Student: The target is a cobalt/nickel transport system ATP-binding protein from Pectinatus.

Target sequence: MVPLIELSHVEYGYDGVIALQDISFKINTGELILLVGPNGCGKSTLFKLLNGLIFPSKGKYIFDEQEITPQLLKNNSEAKKFHKRIGYVFQNPDAQLFNPTVYDEIAFGPRQLQFSEAAVNERVESLLDFLQIENLRDRAPYHLSGGEKKKVSIAAVLALNPDILMMDEPLNGLDEKARIWIENFITDFSSAGKTMLIASHEKELLARQHIKMLKFNEKHQLVL

Starting minibinder: MKTDATKEEVIEMLQFPFGAGPFYDLAQELKKEAKTGDEALEIIKEKWGKKLASKLLAILEAER

Folding the sequences together gives this model.
Amino acid sequence: MVPLIELSHVEYGYDGVIALQDISFKINTGELILLVGPNGCGKSTLFKLLNGLIFPSKGKYIFDEQEITPQLLKNNSEAKKFHKRIGYVFQNPDAQLFNPTVYDEIAFGPRQLQFSEAAVNERVESLLDFLQIENLRDRAPYHLSGGEKKKVSIAAVLALNPDILMMDEPLNGLDEKARIWIENFITDFSSAGKTMLIASHEKELLARQHIKMLKFNEKHQLVL
Amino acid sequence: MKTDATKEEVIEMLQFPFGAGPFYDLAQELKKEAKTGDEALEIIKEKWGKKLASKLLAILEAER
């Protein structure tokens, strides 16, 4: 089986301070993987690296049999092909939501990647229906609850149909109803054979049977 | 708009919350046109409005 993502002995640092130390792992298509570790251990740095925003100082990052390097991503066509394959849901949805309406938030990504308006509309309508948020369609994001903002953020990321969905602490700061919704979404998305990497310490996720975990320690290393 | 962040830090924070793809073209423009973080935020404000620029500034301030 060829992994979707492979890191081999990856190291990265900020201004001489190590943030990732000798990181090696694989993610296969269809896997649900939980990323666990203390605050400041390197989870955010790992997400940035996987999204192609920073690059290993040592080791290799391979995405779908292609090494991800600064040289590769200087090519506009290659960069756009790569970036649309990875979806990242930021912990604080207020950081992501800036458009006039929910429809516009979901339409933003496909429009920026120059999908036809017919394709944009079909994609947005499908996601509004799938996530059961059609009633929010014309609402301004600032009128949404925290749970509603999270649903819209997920929809906006899914609009590009990424090969892997990454979520940073998706349950944090949400009420019980919204937390249940997110847990059900994760289960349904995983059951559909989708690939996910989720950073969370929530016991509900940690207690899932057969969940694969990547554990960071305080030394910015994986403990497998 | 004023920030202690470099233009590189502004560009990274533009792309991280929203995905690198949707903002790839803007990121390339900022690399070419802006010399400072302040200039990068002003170009973002001009092209995409103050709401986006203010959200990015708030994230940058929280990170520092």
């Amino acid at each position: 089986m060829v992994p979707l993502i492979e890191l081999s002995h990856v190291e990265y640092g900020y201004d001489g301070v190590i943030a990732l130390q000798d990181i090696s792992f694989k993610i296969n298509t269809g896997e649900l993987i939980l990323l666990v570790g203390p605050n400041g251990c390197g989870k955010s740095t790992l997400f940035k690296l996987l999204n192609g925003l920073i690059f290993p100082s040592k080791g290799k990052y391979i995405f779908d049999e292609q090494e991800i390097t600064p040289q590769l991503l200087k090519n506009n066509s290659e960069a756009k092909k790569f970036h649309k394959r990875i979806g990242y849901v930021f912990q604080n949805p207020d950081a992501q939501l800036f458009n006039p309406t929910v429809y516009d938030e979901i339409a933003f990504g496909p429009r920026q990647l120059q999908f036809s308006e017919a394709a944009v509309n079909e994609r947005v309508e499908s996601l509004l229906d799938f996530l059961q948020i059609e009633n929010l369609r014309d609402r301004a994001p600032y009128h949404l609850s925290g749970g509603e903002k999270k649903k819209v953020s997920i929809a906006a990321v899914l609009a590009l149909n990424p090969d892997i969905l990454m979520m940073d602490e998706p349950l944090n700061g949400l009420d019980e109803k919204a937390r249940i919704w997110i847990e059900n979404f994760i289960t349904d998305f995983s059951s559909a054979g989708k690939t996910m990497l989720i950073a969370s310490h929530e016991k509900e996720l940690l207690a899932r049977q057969h969940i694969k975990m990547l554990k960071f320690n305080e030394k910015h290393q994986l403990v497998l | 708009m004023k920030t202690d962040a470099t233009k590189e830090e502004v560009i990274e924070m533009l792309q991280f919350p929203f995905g690198a793809g949707p903002f790839y073209d803007l990121a390339q423009e900022l690399k070419k046109e802006a010399k400072t973080g302040d200039e990068a935020l002003e170009i973002i404000k001009e092209k995409w409005g103050k709401k986006l620029a203010s959200k990015l500034l708030a994230i940058l301030e929280a990170e520092r």

Tutor: Every structure and binding outcome here comes from prediction, not measurement.

Student: The first trial changes the binder's phenylalanine 16 to histidine and alanine 20 to serine. What happens?

Tutor: Predicted affinity is lower. In the starting design, Phe16 on helix 1 nestles among the target's Phe47, Lys48, Leu53, Tyr88 and Phe90, while Ala20 in the following loop touches target His83. Both mutations add polarity, which may suit these contacts poorly, but the variant has no reliable pose to confirm it.

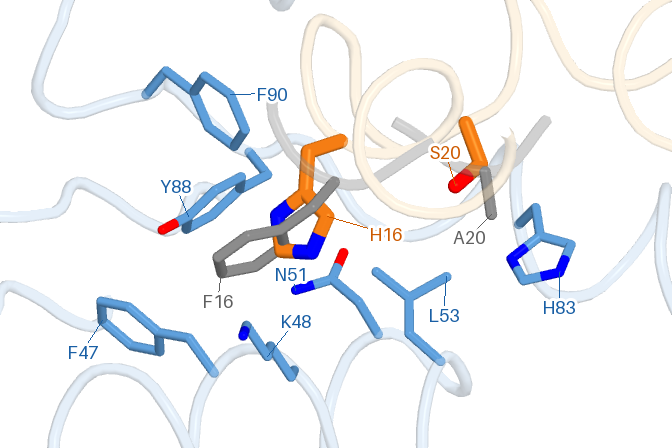
Phenylalanine 16 to histidine and alanine 20 to serine near target Phe47, His83 and Phe90, with old side chains gray, new ones orange and target residues blue. Here and below, any dashes link polar atoms that lie close in one sampled model; the text follows the consensus of the predictions, so the two can differ.

Student: What about alanine 20 to isoleucine, aspartate 25 to asparagine and leucine 52 to histidine?

Tutor: That ranks worse than the starting design, with no dependable placement. Asparagine lacks the charge for Asp25's salt bridge to target Lys80, histidine is more polar than the Leu52 resting on target Phe98, and isoleucine could crowd target His83. Any of these might contribute.

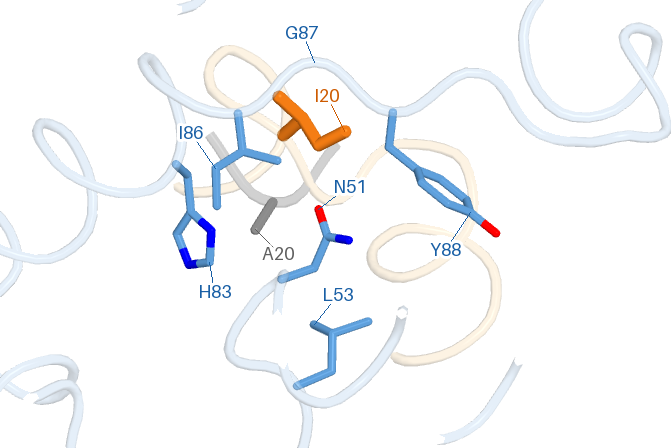
Alanine 20 to isoleucine beside target Leu53, His83 and Tyr88.

Student: And glutamine 15 to glutamate, phenylalanine 18 to leucine and tyrosine 24 to phenylalanine?

Tutor: A poorer predicted binder, its position uncertain. Gln15 lies against target Leu53, Phe18 covers target Ala95, Gln96 and Phe98, and Tyr24 hydrogen-bonds to target Asn76 and the Leu73 backbone. The trial adds a charge and removes both a ring and a hydroxyl, so their effects cannot be separated.

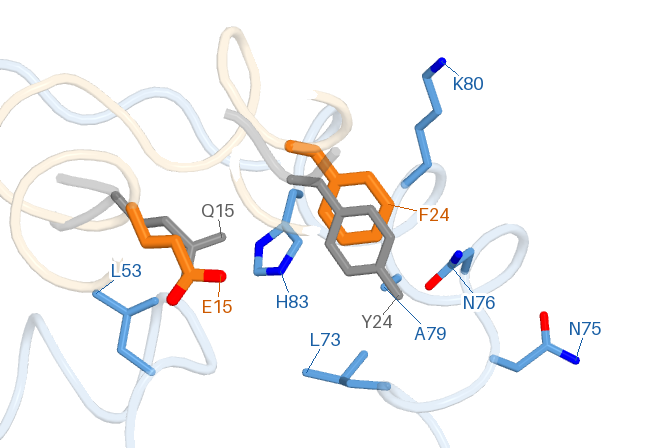
Tyrosine 24 to phenylalanine and glutamine 15 to glutamate, with target Leu53, Leu73 and Asn76.

Student: Next, glycine 21 to asparagine with phenylalanine 23 to isoleucine?

Tutor: It scores below the starting design. In the binder's loop, Gly21 only grazes target His83 and Leu113, while Phe23 meets target Phe98 and Phe108. Losing that aromatic pairing could matter, as could the new amide, though no clear binding mode emerges.

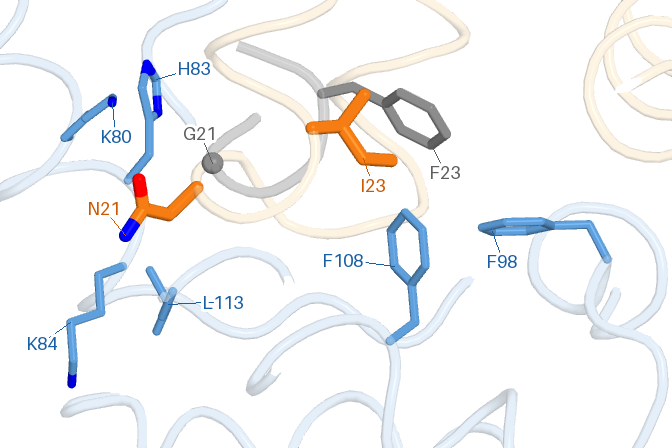
Glycine 21 to asparagine and phenylalanine 23 to isoleucine among target His83, Phe98, Phe108 and Leu113.

Student: How do glutamate 12 to phenylalanine, phenylalanine 18 to tyrosine and alanine 20 to phenylalanine fare?

Tutor: Together they are predicted to destabilize the complex. Glu12's salt bridge to target Lys48 becomes impossible, and positions 18 and 20 grow where they already touch the target. Crowding is plausible, but the new contacts are unresolved.

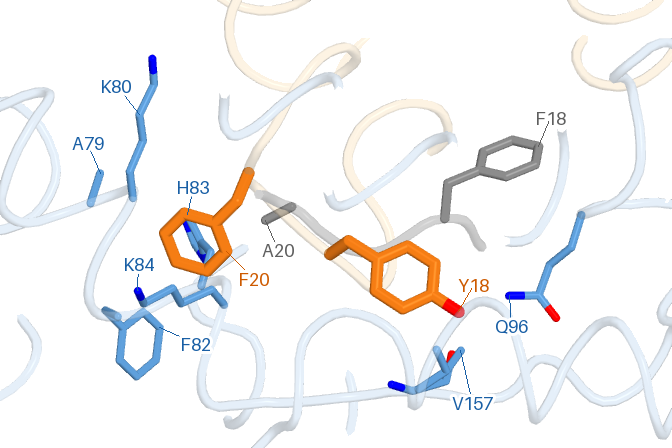
Phenylalanine 18 to tyrosine and alanine 20 to phenylalanine, overlaid on the earlier design's pose near target His83, Tyr88 and Gln96.

Student: Suppose we take glutamate 12 to aspartate, phenylalanine 16 to leucine and tyrosine 24 to arginine?

Tutor: Predicted affinity is lower, and the pose is unreliable. Aspartate has less reach toward target Lys48, leucine may underfill the site around target Phe47 and Phe90, and arginine brings positive charge where Tyr24 lies against target Lys80.

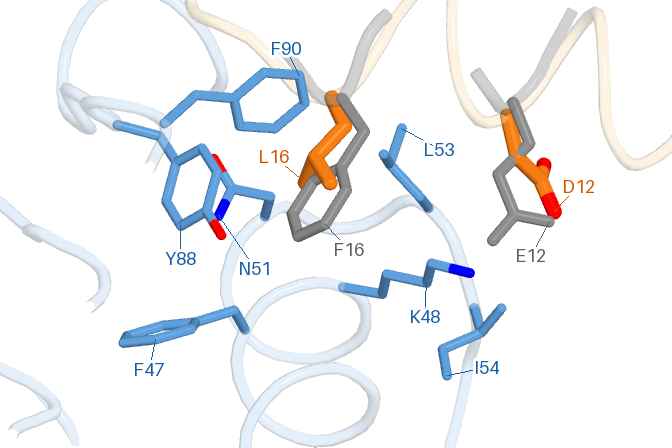
Phenylalanine 16 to leucine and glutamate 12 to aspartate near target Phe47, Lys48 and Phe90.

Student: What of glutamate 12 to isoleucine, glutamine 15 to valine and tryptophan 48 to methionine?

Tutor: This ranks worse, without a trustworthy complex. It gives up the charge facing target Lys48, shortens the side chain on target Leu53, and removes the helix 3 ring that leans on target Phe108 and Gln112. Valine is also a weak helix former.

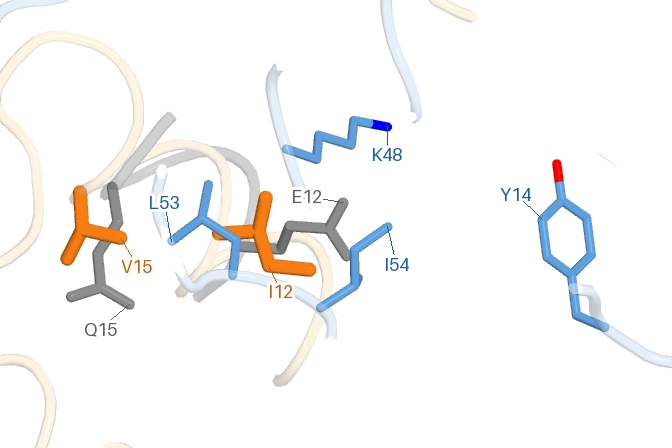
Glutamate 12 to isoleucine and glutamine 15 to valine beside target Lys48 and Leu53.

Student: And methionine 13 to leucine, proline 22 to aspartate and aspartate 25 to asparagine?

Tutor: The variant scores below the starting design and docks ambiguously. Met13 only brushes target Lys48, but Pro22 fits against target Phe108, Gly109, Gln112 and Leu160. Burying a charge there could be costly, as could losing the salt bridge to target Lys80.

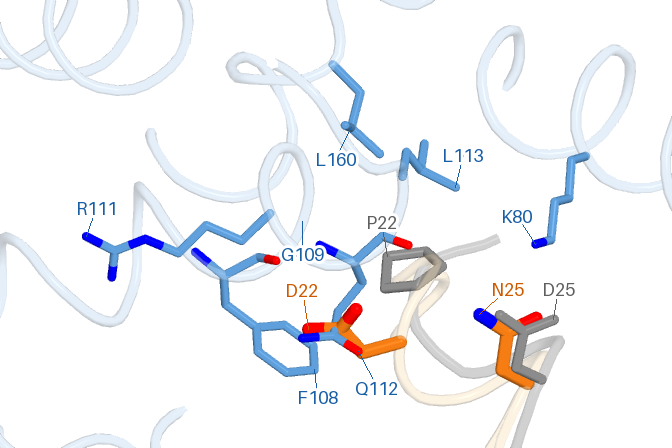
Proline 22 to aspartate and aspartate 25 to asparagine, overlaid on the earlier design's pose near target Lys80, Phe108 and Leu160.

Student: How about glutamate 12 to proline, tyrosine 24 to phenylalanine and isoleucine 59 to tyrosine?

Tutor: It is a poorer predicted binder, with no settled pose. Proline forfeits the salt bridge to target Lys48 and may distort helix 1. Position 24 loses its hydroxyl, and a large ring replaces Ile59 against target Ala95.

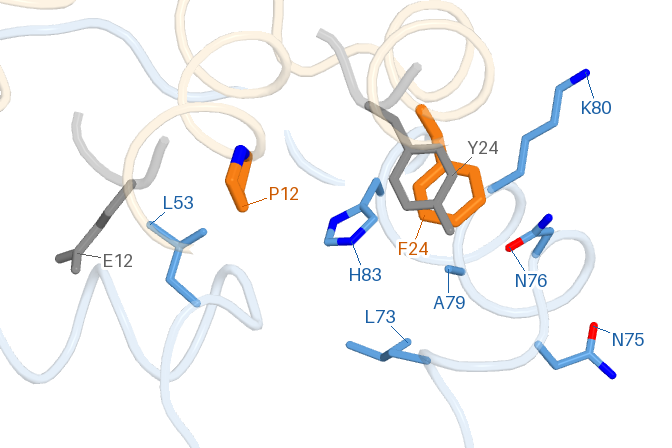
Tyrosine 24 to phenylalanine and glutamate 12 to proline, with target Leu53, Asn76 and Lys80.

Student: What does phenylalanine 23 to aspartate do alone?

Tutor: It is predicted to destabilize the complex. The new pose is uncertain, but this single mutation isolates the position. A small charged group is presumably a poor substitute for a ring against target Phe98 and Phe108.

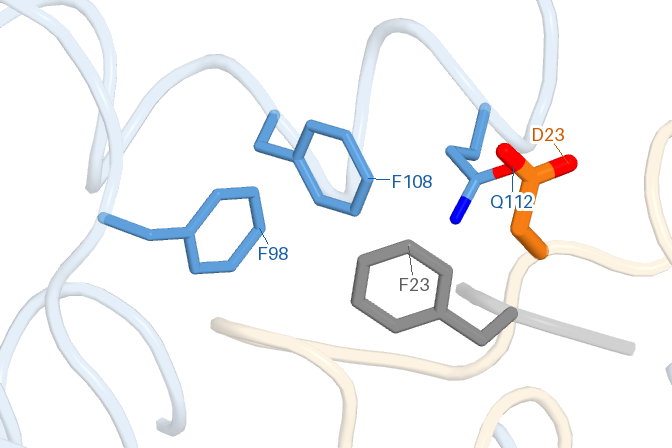
Phenylalanine 23 to aspartate near target Phe98, Phe108 and Gln112.

Student: And glycine 21 to alanine alone?

Tutor: Predicted affinity is far higher, making this the current lead. Where glycine hardly reached target His83 and Leu113, alanine's methyl presses against both. Binder Tyr24 also gains a hydrogen bond to the target's Lys74 backbone. The methyl probably fills a small gap and may steady the loop.

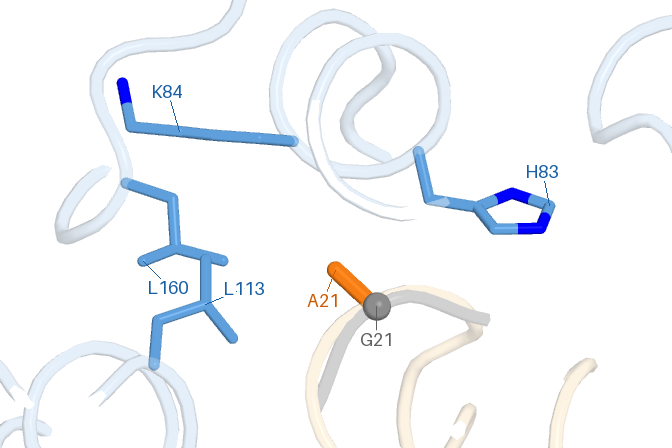
Glycine 21 to alanine among target His83, Lys84, Leu113 and Leu160.

Student: On that lead, what about glutamine 15 to methionine, proline 17 to methionine and tyrosine 24 to threonine?

Tutor: It ranks better, and all three are carried forward. Met15 keeps target Leu53 and reaches His83, while Met17 keeps target Phe90 and adds Ala95. Thr24 sheds tyrosine's hydrogen bonds and sits against target Ala79, Lys80 and His83, leaving binder Asp25 to hydrogen-bond with target Asn76. Binder Phe18, Pro22 and Lys55 lose contact with target Ala95, Leu160 and Leu97, respectively. No one mutation can take the credit, but Tyr24's hydrogen bonds appear dispensable in this combination.

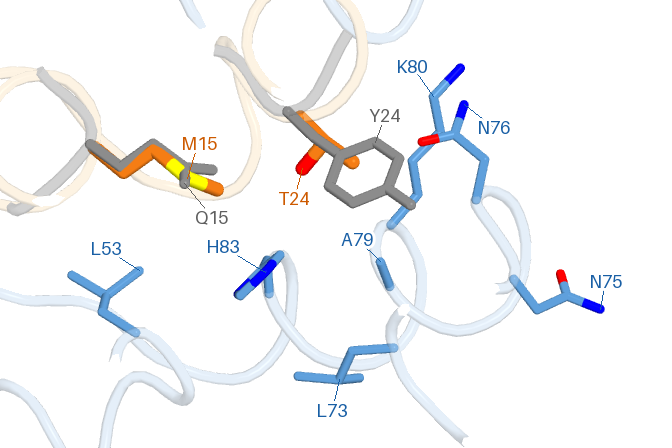
Tyrosine 24 to threonine and glutamine 15 to methionine near target Leu53, Ala79, Lys80 and His83.

Student: Then alanine 21 to tyrosine?

Tutor: It scores below the current lead, so alanine stays. Ala21 now touches just target His83, whereas tyrosine also reaches Lys80, Lys84, Gln112, Leu113 and Leu160 and hydrogen-bonds to the Gln112 backbone. Binder Met17 gains a backbone hydrogen bond to target Gln96, but binder Trp48 and Ile59 part from target Gln112 and Ala95. Perhaps the ring wedges the binder out of place, despite its added contacts.

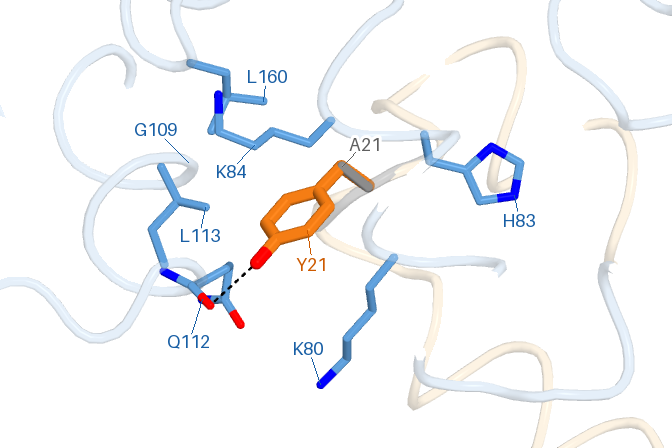
Alanine 21 to tyrosine among target His83, Gln112, Leu113 and Leu160.

Student: What about methionine 17 to alanine with tryptophan 48 to tyrosine?

Tutor: This is a better predicted binder and becomes the current lead. Tyr48 keeps tryptophan's packing on target Phe108 and Gln112 and adds a hydrogen bond to Gln112. Ala17 holds target Phe90 but releases Ala95, which binder Phe18 regains. Binder Pro22 returns to target Leu160, and Asp25 settles against target Lys80. The smaller side chains may let the binder seat more snugly, though either could be responsible.

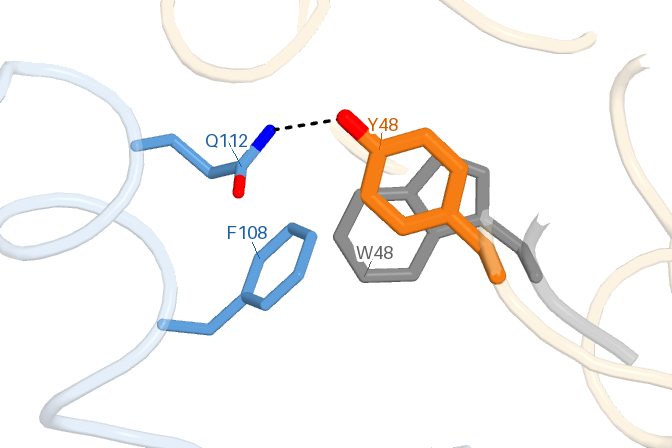
Tryptophan 48 to tyrosine beside target Phe108 and Gln112.

Student: And lysine 51 to leucine?

Tutor: Predicted affinity is about the same, so the lead keeps lysine. Both residues rest on target Phe98 from helix 4, although binder Lys55 loses its contact with that ring in the variant. Lysine's hydrocarbon stem probably supplies much of what leucine offers.

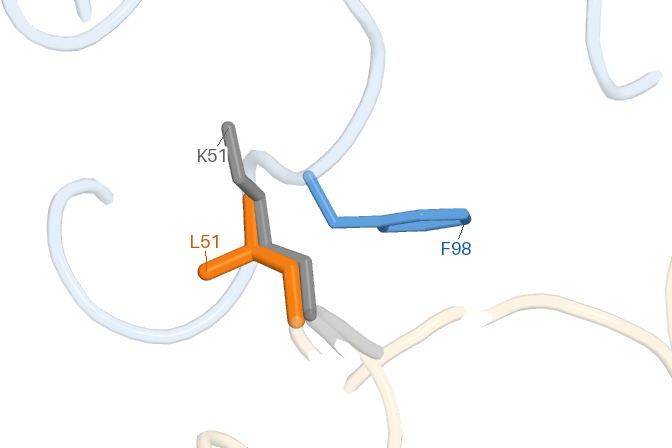
Lysine 51 to leucine beside target Phe98.

Student: Which design is best overall?

Tutor: The one carrying Met15, Ala17, Ala21, Thr24 and Tyr48. It ranks far better than the start and has a confidently predicted interface.

Final sequence: MKTDATKEEVIEMLMFAFGAAPFTDLAQELKKEAKTGDEALEIIKEKYGKKLASKLLAILEAER

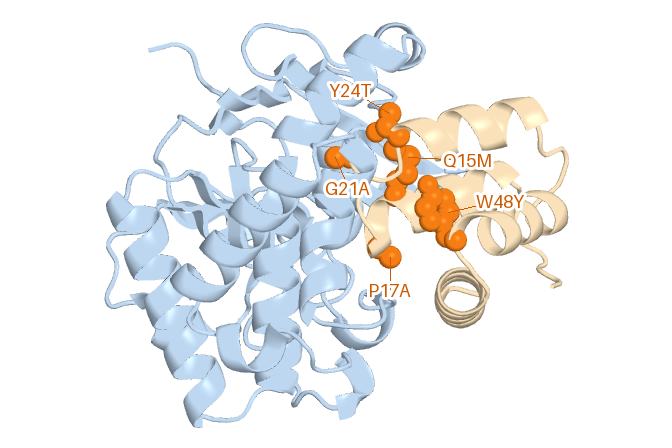
The final complex, with the target pale blue, the binder pale orange and side chains that differ from the start as orange spheres.

Student: So what does this target want from a binder?

Tutor: The predictions favor a largely nonpolar center. Binder Phe16 sits by target Phe47, Tyr88 and Phe90, Phe18 and Leu52 cover target Phe98, and Pro22 and Phe23 meet target Phe108. Around them, binder Glu12 and Asp25 pair with target Lys48 and Lys80, and Lys55 hydrogen-bonds to the target backbone at Asp94 and Leu97.

The clearest preference is for a small side chain at binder position 21, where alanine outranks both glycine and tyrosine. Methionine at 15, alanine at 17, threonine at 24 and tyrosine at 48 are favored in combination, while 51 accepts lysine or leucine. Avoid a bulky ring at 21 and aspartate at 23. Replacing Phe16 or Phe18, enlarging Ala20, charging position 22 or removing either salt bridge also looks risky, though that evidence comes only from combined mutations.